User: The target is a DUF86 domain-containing protein from unclassified Candidatus Micrarchaeota: MDEFQSTANRIRKYFEDLEEYRGLSLDEKRDYYAASMVVFSIINESLMCSELFMAKKHFGAPSTYKEMIDALAQKGIVEQGLAGRMKVLITLRNMISHEYGEIKPKDIVGLIRKIDVAREFVSALAKKY

The starting minibinder is: SERDVMMEYFEKAEAAGIKLLDAKESGKASPEEIEALRKDFEKAAKPFKKFVAGHPPYTELAENLDIAYL

The predicted pose of the binder on its target:
Amino acid sequence: MDEFQSTANRIRKYFEDLEEYRGLSLDEKRDYYAASMVVFSIINESLMCSELFMAKKHFGAPSTYKEMIDALAQKGIVEQGLAGRMKVLITLRNMISHEYGEIKPKDIVGLIRKIDVAREFVSALAKKY
Amino acid sequence: SERDVMMEYFEKAEAAGIKLLDAKESGKASPEEIEALRKDFEKAAKPFKKFVAGHPPYTELAENLDIAYL
Repeated sequence: MDEFQSTANRIRKYFEDLEEYRGLSLDEKRDYYAASMVVFSIINESLMCSELFMAKKHFGAPSTYKEMIDALAQKGIVEQGLAGRMKVLITLRNMISHEYGEIKPKDIVGLIRKIDVAREFVSALAKKY
Repeated sequence: SERDVMMEYFEKAEAAGIKLLDAKESGKASPEEIEALRKDFEKAAKPFKKFVAGHPPYTELAENLDIAYL
């Protein structure tokens, strides 16, 4: 099994793990830590899928994830709208992890509400891989 | 906080965008319904875009919002 498929399989398993946290406030510390790890892992592994895709297709190695996602849209690998929604997800993750010293449960709840975009994004990559 | 206020505006714009996207993807919405939902999204996004103007991390979010739903 190649690295792209292995990464996509891990993402699928993370989405399965995430199901028990959907709709929760995450005020329980144990739930909050578990859900946070799962959500960030989905995002990071989805970006790994896009890096592996770029390398396989020889599309270059852009210096930012936003540039990479833009390249995938420009090449017709993902639709513009899906690329936009994926960039929204990345920007929110970055703002949450970098602009405040403490991530709050509601920040993770918000990411969970938007995380299915990553499933769509990886599915689009897999169709063209 | 400022982030909380920004996120409230963003969530309202995104909710309108999701309705537009769902209508487009259903294959059942008339062109008139699509146009009405598009106008709703633009109206909902305006306060968010005004709020974040001149703030680079947030202005990027505003740009991506249009790409995401329009």

Where do they meet?

Expert: The binder's first and third helices cover a mostly helical target surface. Target V88, T91, L92 and M95 form a largely nonpolar patch beside G84, bordered by charged residues including K66, R85, K87 and K114. All structures and binding outcomes here are computed, with none measured.

User: Do E14D and D66V make this a better binder?

Expert: Yes, a better one is predicted. Binder D14 keeps the salt bridge to target K114 but stops packing against it. Binder position 66 has no steady contact either way, and although binder P57 and L61 now reach target M95, the cause is unclear. This becomes the parent sequence, on which further substitutions are made.

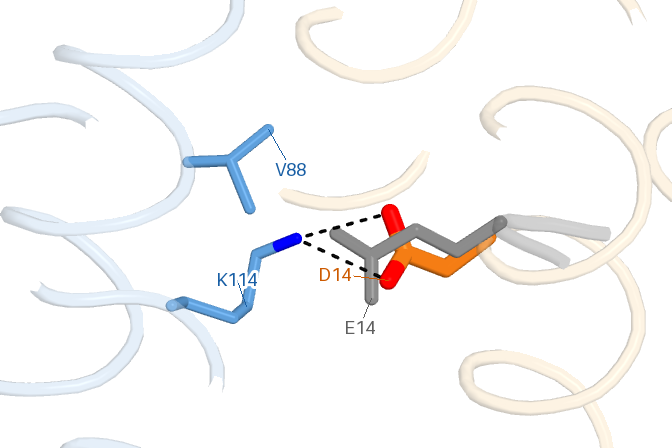
E14D is shown by target V88 and K114, with the old side chain gray, the new orange and the target blue. Dashes in these pictures mark polar contacts in a single prediction; the discussion ignores those that don't recur across predictions.

User: Is A68F with Y69M an upgrade over the parent sequence?

Expert: No, it is a large predicted downgrade, with no reliable placement of the binder. In the parent, A68 sits against target G84 and R85, and Y69 against R85. Glycine lets a helix approach closely, perhaps leaving no room for phenylalanine.

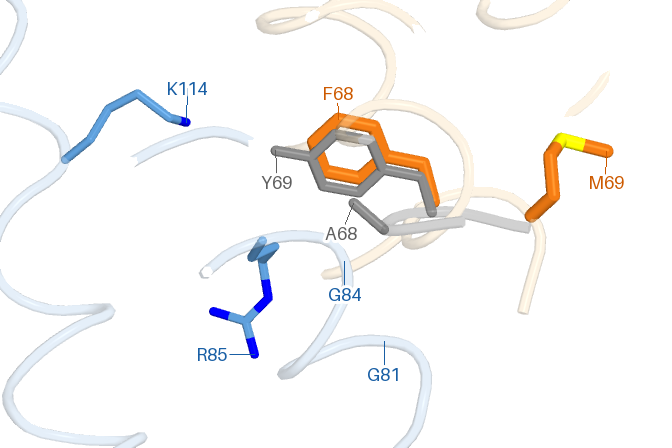
A68F and Y69M are overlaid on the earlier pose, near target G84 and R85.

User: Does the A68L, Y69E variant bind more tightly?

Expert: No, far less tightly in the prediction, again without a trustworthy pose. Glutamate could pair with target R85, but leucine may crowd G84, and the tyrosine's packing surface is gone.

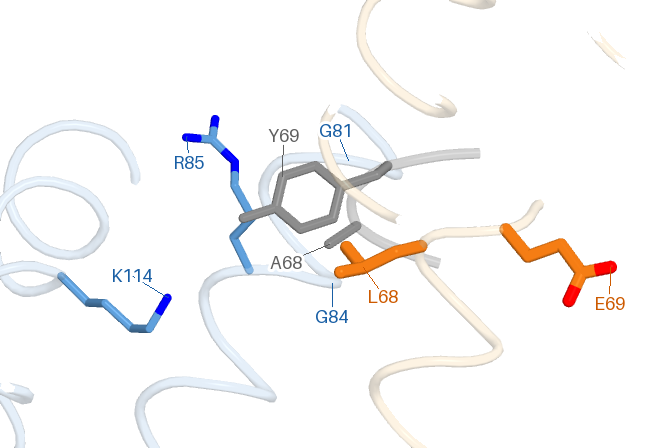
A68L and Y69E are shown near target G84 and R85.

User: Could N64G and I67A boost affinity?

Expert: No, they likely reduce it sharply. Binder N64 packs against target K87 and V88 and hydrogen-bonds to T91, while binder I67 covers target G84. Their small replacements only graze the surface, and glycine may also destabilize the helix.

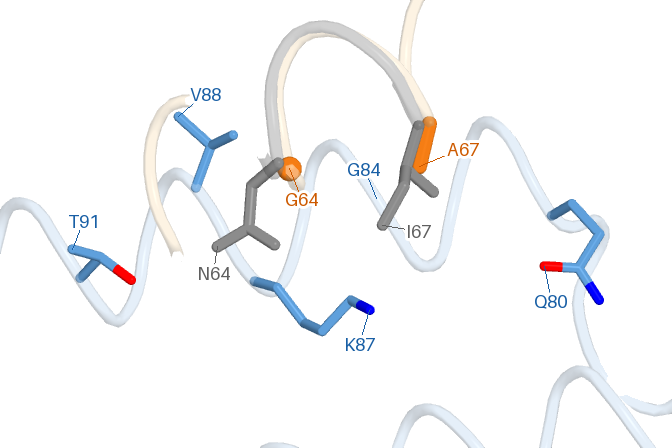
N64G and I67A are shown with target G84, K87, V88 and T91.

User: True or false: the D14E, I67Q variant and the parent bind about equally.

Expert: False; the variant is predicted to bind better. Q67 still covers target G84 and adds hydrogen bonds to target D70, Q80 and K87, as an amide can both donate and accept. The restored E14 packs against target K114 again, so either may contribute. This is the new parent.

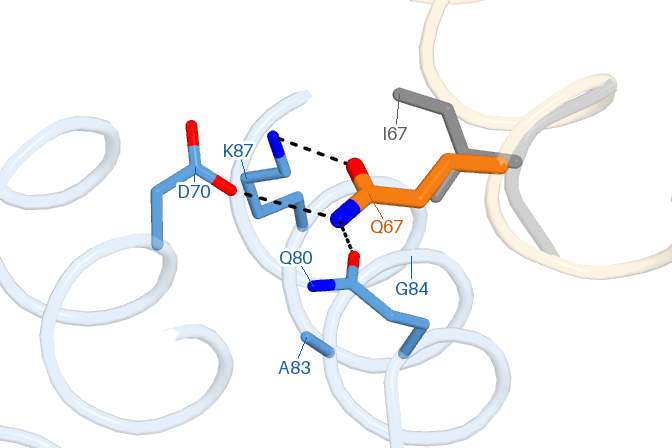
I67Q is shown among target D70, Q80, G84 and K87.

User: Do E14M, L21I and Y58E improve the binder?

Expert: No, it is predicted to be far worse, with no dependable pose. Methionine cannot form a salt bridge to target K114, glutamate replaces the ring resting on target M95, and isoleucine reshapes the contact with target R85. Their effects cannot be separated.

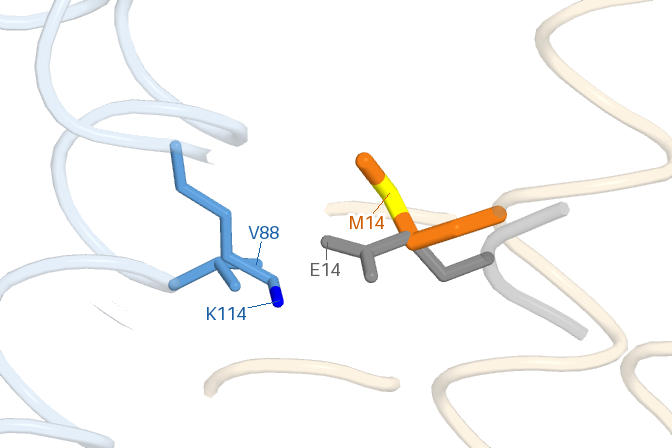
E14M is overlaid on the earlier pose, near target V88 and K114.

User: Are L21H and E63N an upgrade?

Expert: No, the prediction is a sideways move, so the parent stays. H21 only brushes target R85, and N63 gives up the salt bridge to target K66. Neither original contact seems essential.

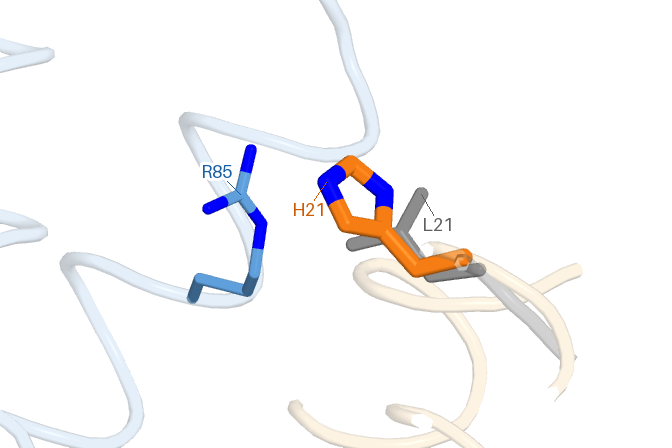
L21H is shown beside target R85.

User: Does the F10W, E14D variant bind more tightly?

Expert: No, far less tightly, as modelled. W10 touches target V88, L92 and K114 just as F10 does, and D14 keeps its salt bridge, so the contacts explain little. Since D14 is tolerated earlier, tryptophan's bulk is the likelier culprit.

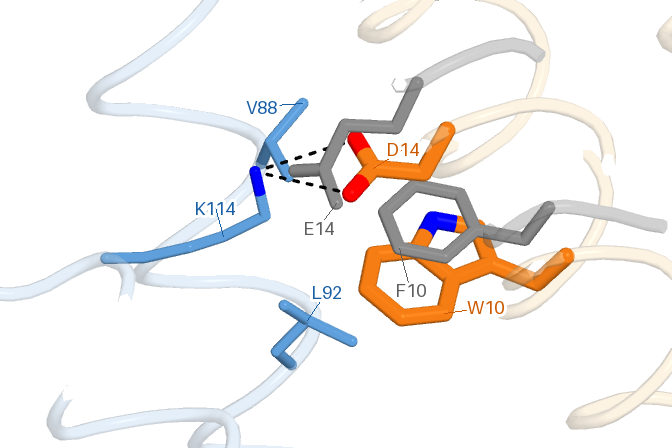
F10W and E14D are shown with target V88, L92 and K114.

User: Could R3S and F10Y boost affinity?

Expert: No, they likely reduce it. S3 loses the salt bridge to target D107. Y10 keeps target V88 and L92 but leaves K114, and its hydroxyl may suit this greasy spot poorly.

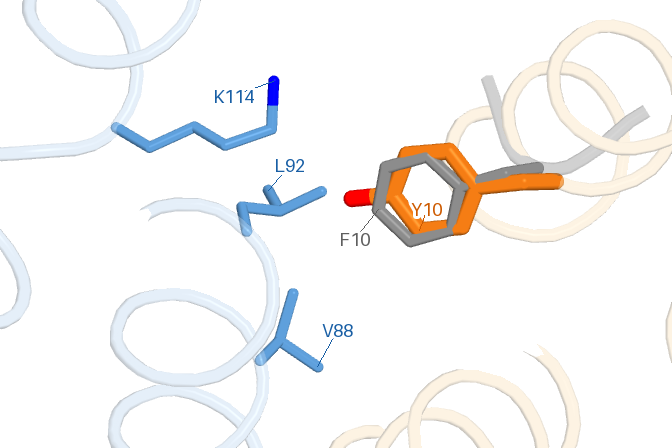
F10Y is shown with target V88, L92 and K114.

User: True or false: the L21E, N64V variant matches the parent.

Expert: False; predicted binding is far worse. E21 hardly meets target R85 despite their opposite charges. V64 still packs against target K87 and V88 without asparagine's hydrogen bonds, but binder L61 slips off V88. Branched valine may fit this helical position badly.

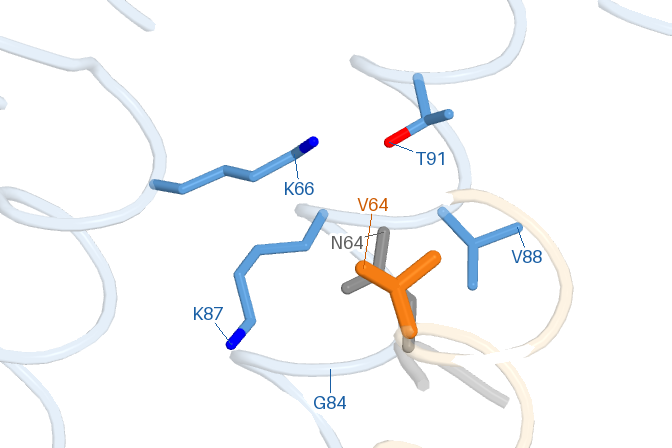
N64V is shown with target K87, V88 and T91.

User: Do L21Q and Y58T make a better binder?

Expert: No, a much worse one is expected. Q21 lets go of target R85. T58 still touches target M95, but probably covers it less well than an aromatic ring.

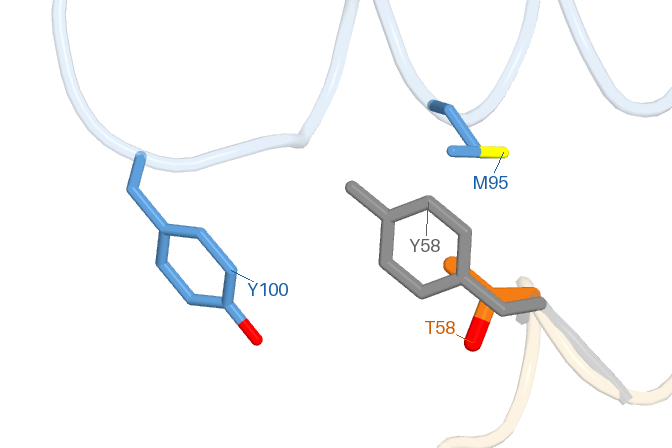
Y58T is shown near target M95 and Y100.

User: Is E60D with A68V an upgrade?

Expert: No, it is a steep predicted downgrade, and the pose becomes uncertain. Shorter aspartate may miss target T91, to which binder E60 hydrogen-bonds, while valine again adds bulk against target G84.

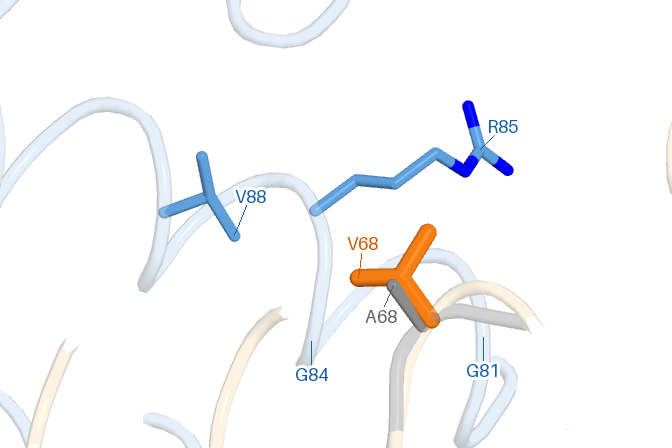
A68V is overlaid on the earlier pose, near target G84 and R85.

User: Does the E14Q, L61A variant bind more tightly?

Expert: No, the prediction is far weaker binding, with no convincing pose. Binder L61 nestles among target V88, T91, L92 and M95, where alanine probably leaves a cavity. Q14 also removes the charge facing target K114.

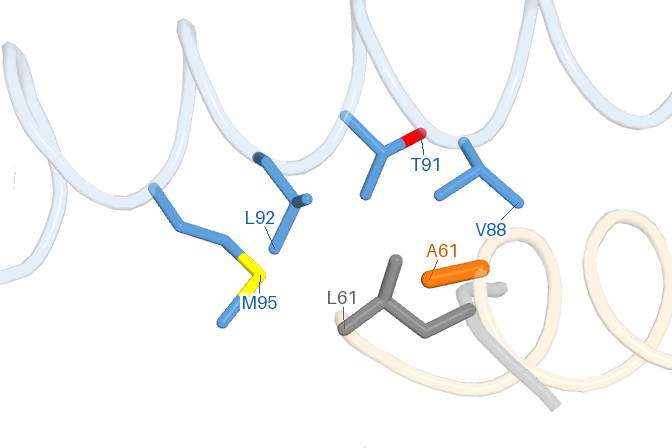
L61A is overlaid on the earlier pose, by target V88, T91, L92 and M95.

User: Could E63Q, L65A and Q67K boost affinity?

Expert: No, they likely cut it severely, and no reliable pose emerges. Lysine cannot reproduce Q67's hydrogen-bond network and may repel target K87. Q63 drops the charge facing target K66, and A65 trims a side chain that only skims target V88.

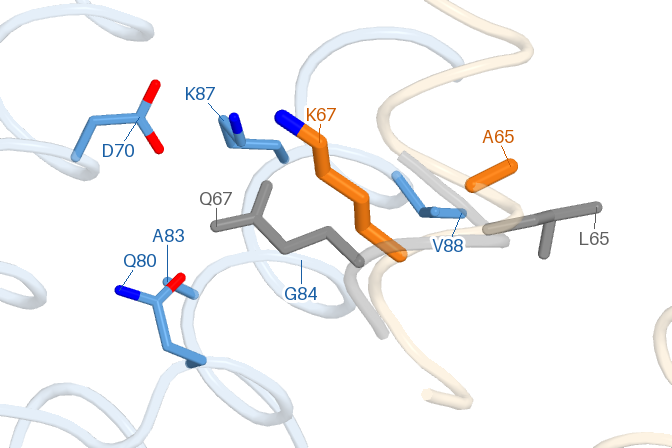
Q67K and L65A are overlaid on the earlier pose, near target D70, Q80, K87 and V88.

User: True or false: the R3H, L61W variant binds about as well as the parent.

Expert: False; it is predicted to bind far worse. W61 leaves target V88 and L92, reaching N94 and H98, and the binder shifts, suggesting the ring is too large. H3 trades the salt bridge with target D107 for a hydrogen bond.

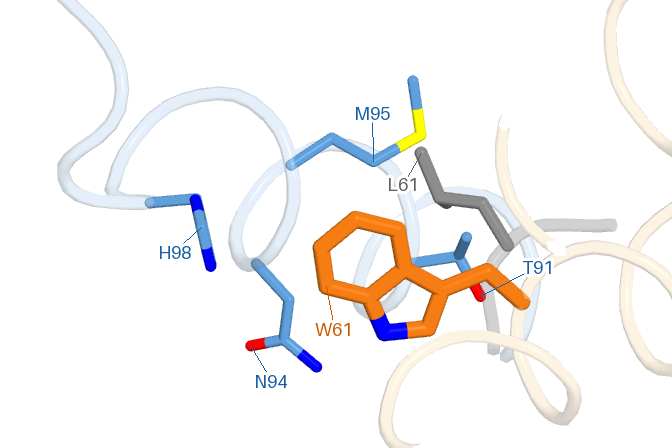
L61W is shown with target T91, N94, M95 and H98, with the old binder laid onto the new pose.

User: Do D4E and L61R improve the binder?

Expert: No, it is modelled as far worse, without a credible pose. Arginine puts a charge on the nonpolar patch, which is probably costlier than lengthening the acid that pairs with target K106.

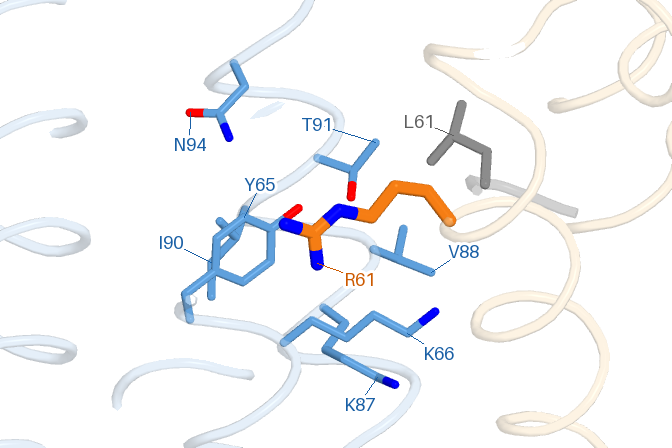
L61R is overlaid on the earlier pose, near target K87, V88 and T91.

User: Are F10M, E60A and L65Y an upgrade?

Expert: No, they are a large predicted downgrade. M10 moves from target V88 toward M95, A60 loses target T91, and Y65 makes only glancing contacts. The binder shifts and its L61 leaves V88, suggesting disrupted central packing.

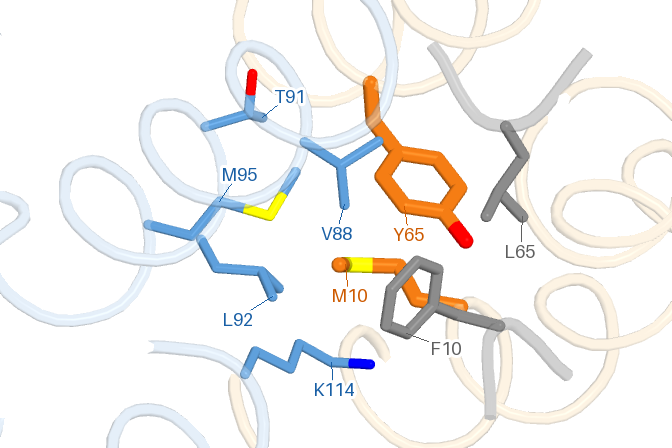
F10M and L65Y are shown with target V88, T91, L92 and M95.

User: Does the E25R, P57Q, N64A variant bind more tightly?

Expert: Yes, more tightly in the prediction. R25 forms a new salt bridge to target E120, despite lying near the like-charged target R85. Helix-friendly A64 loses asparagine's hydrogen bonds but still packs against target K87 and V88, while Q57 gives up target M95. No substitution can be credited alone, and all carry into the new parent.

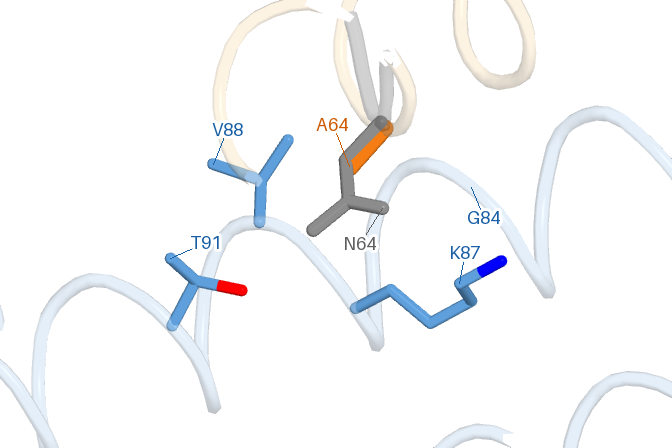
N64A is shown with target G84, K87, V88 and T91.

User: Could A68N and Y69Q boost affinity?

Expert: No, they likely reduce it greatly. N68 adds a hydrogen bond to target R85's backbone, but Q69 loses touch with R85, as does binder L21. Binder R25's bridge to target E120 also breaks, so the added bond apparently cannot compensate.

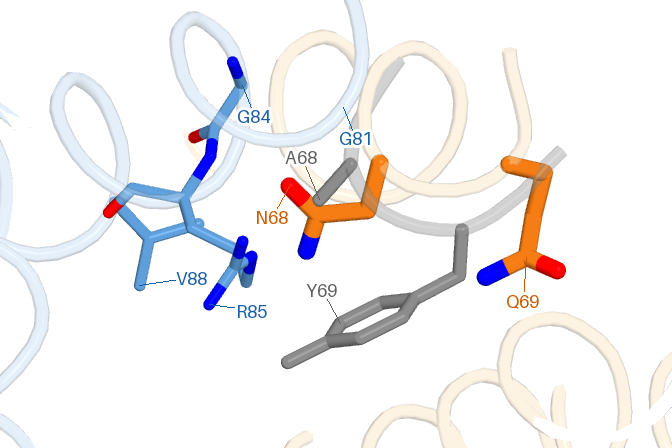
A68N and Y69Q are shown near target G84 and R85.

User: Which design is best overall?

Expert: The one carrying E25R, P57Q, N64A, D66V and I67Q, with E14 restored. It has a confidently modelled interface and far better predicted binding than the start.

Its sequence is: SERDVMMEYFEKAEAAGIKLLDAKRSGKASPEEIEALRKDFEKAAKPFKKFVAGHPQYTELAEALVQAYL

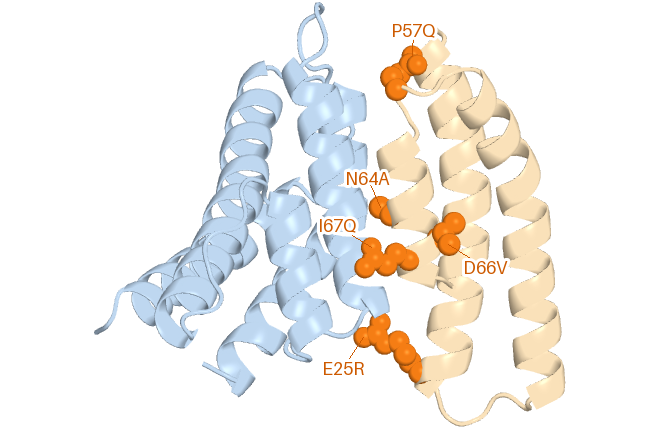
The final complex shows the target in pale blue, the binder in pale orange and the changed side chains as orange spheres.

User: What does this target want from a binder?

Expert: The predictions favor close nonpolar packing with polar partners around it, though paired substitutions make each preference an inference. Binder L61 and F10 cover the patch around target V88, with Y58 on target M95. Alanine suits binder 68, against target G84, and works at 64, while binder Y69 lies along target R85.

At the rim, they favor binder Q67 for hydrogen bonds to target D70, Q80 and K87, and an acid at binder 14 for target K114. Binder R3, D4, R25 and E60 pair with target D107, K106, E120 and K66, respectively.

They disfavor enlarging binder A68, resizing or charging L61, replacing F10, losing the rings at 58 and 69, and placing glycine or valine at 64 or lysine at 67.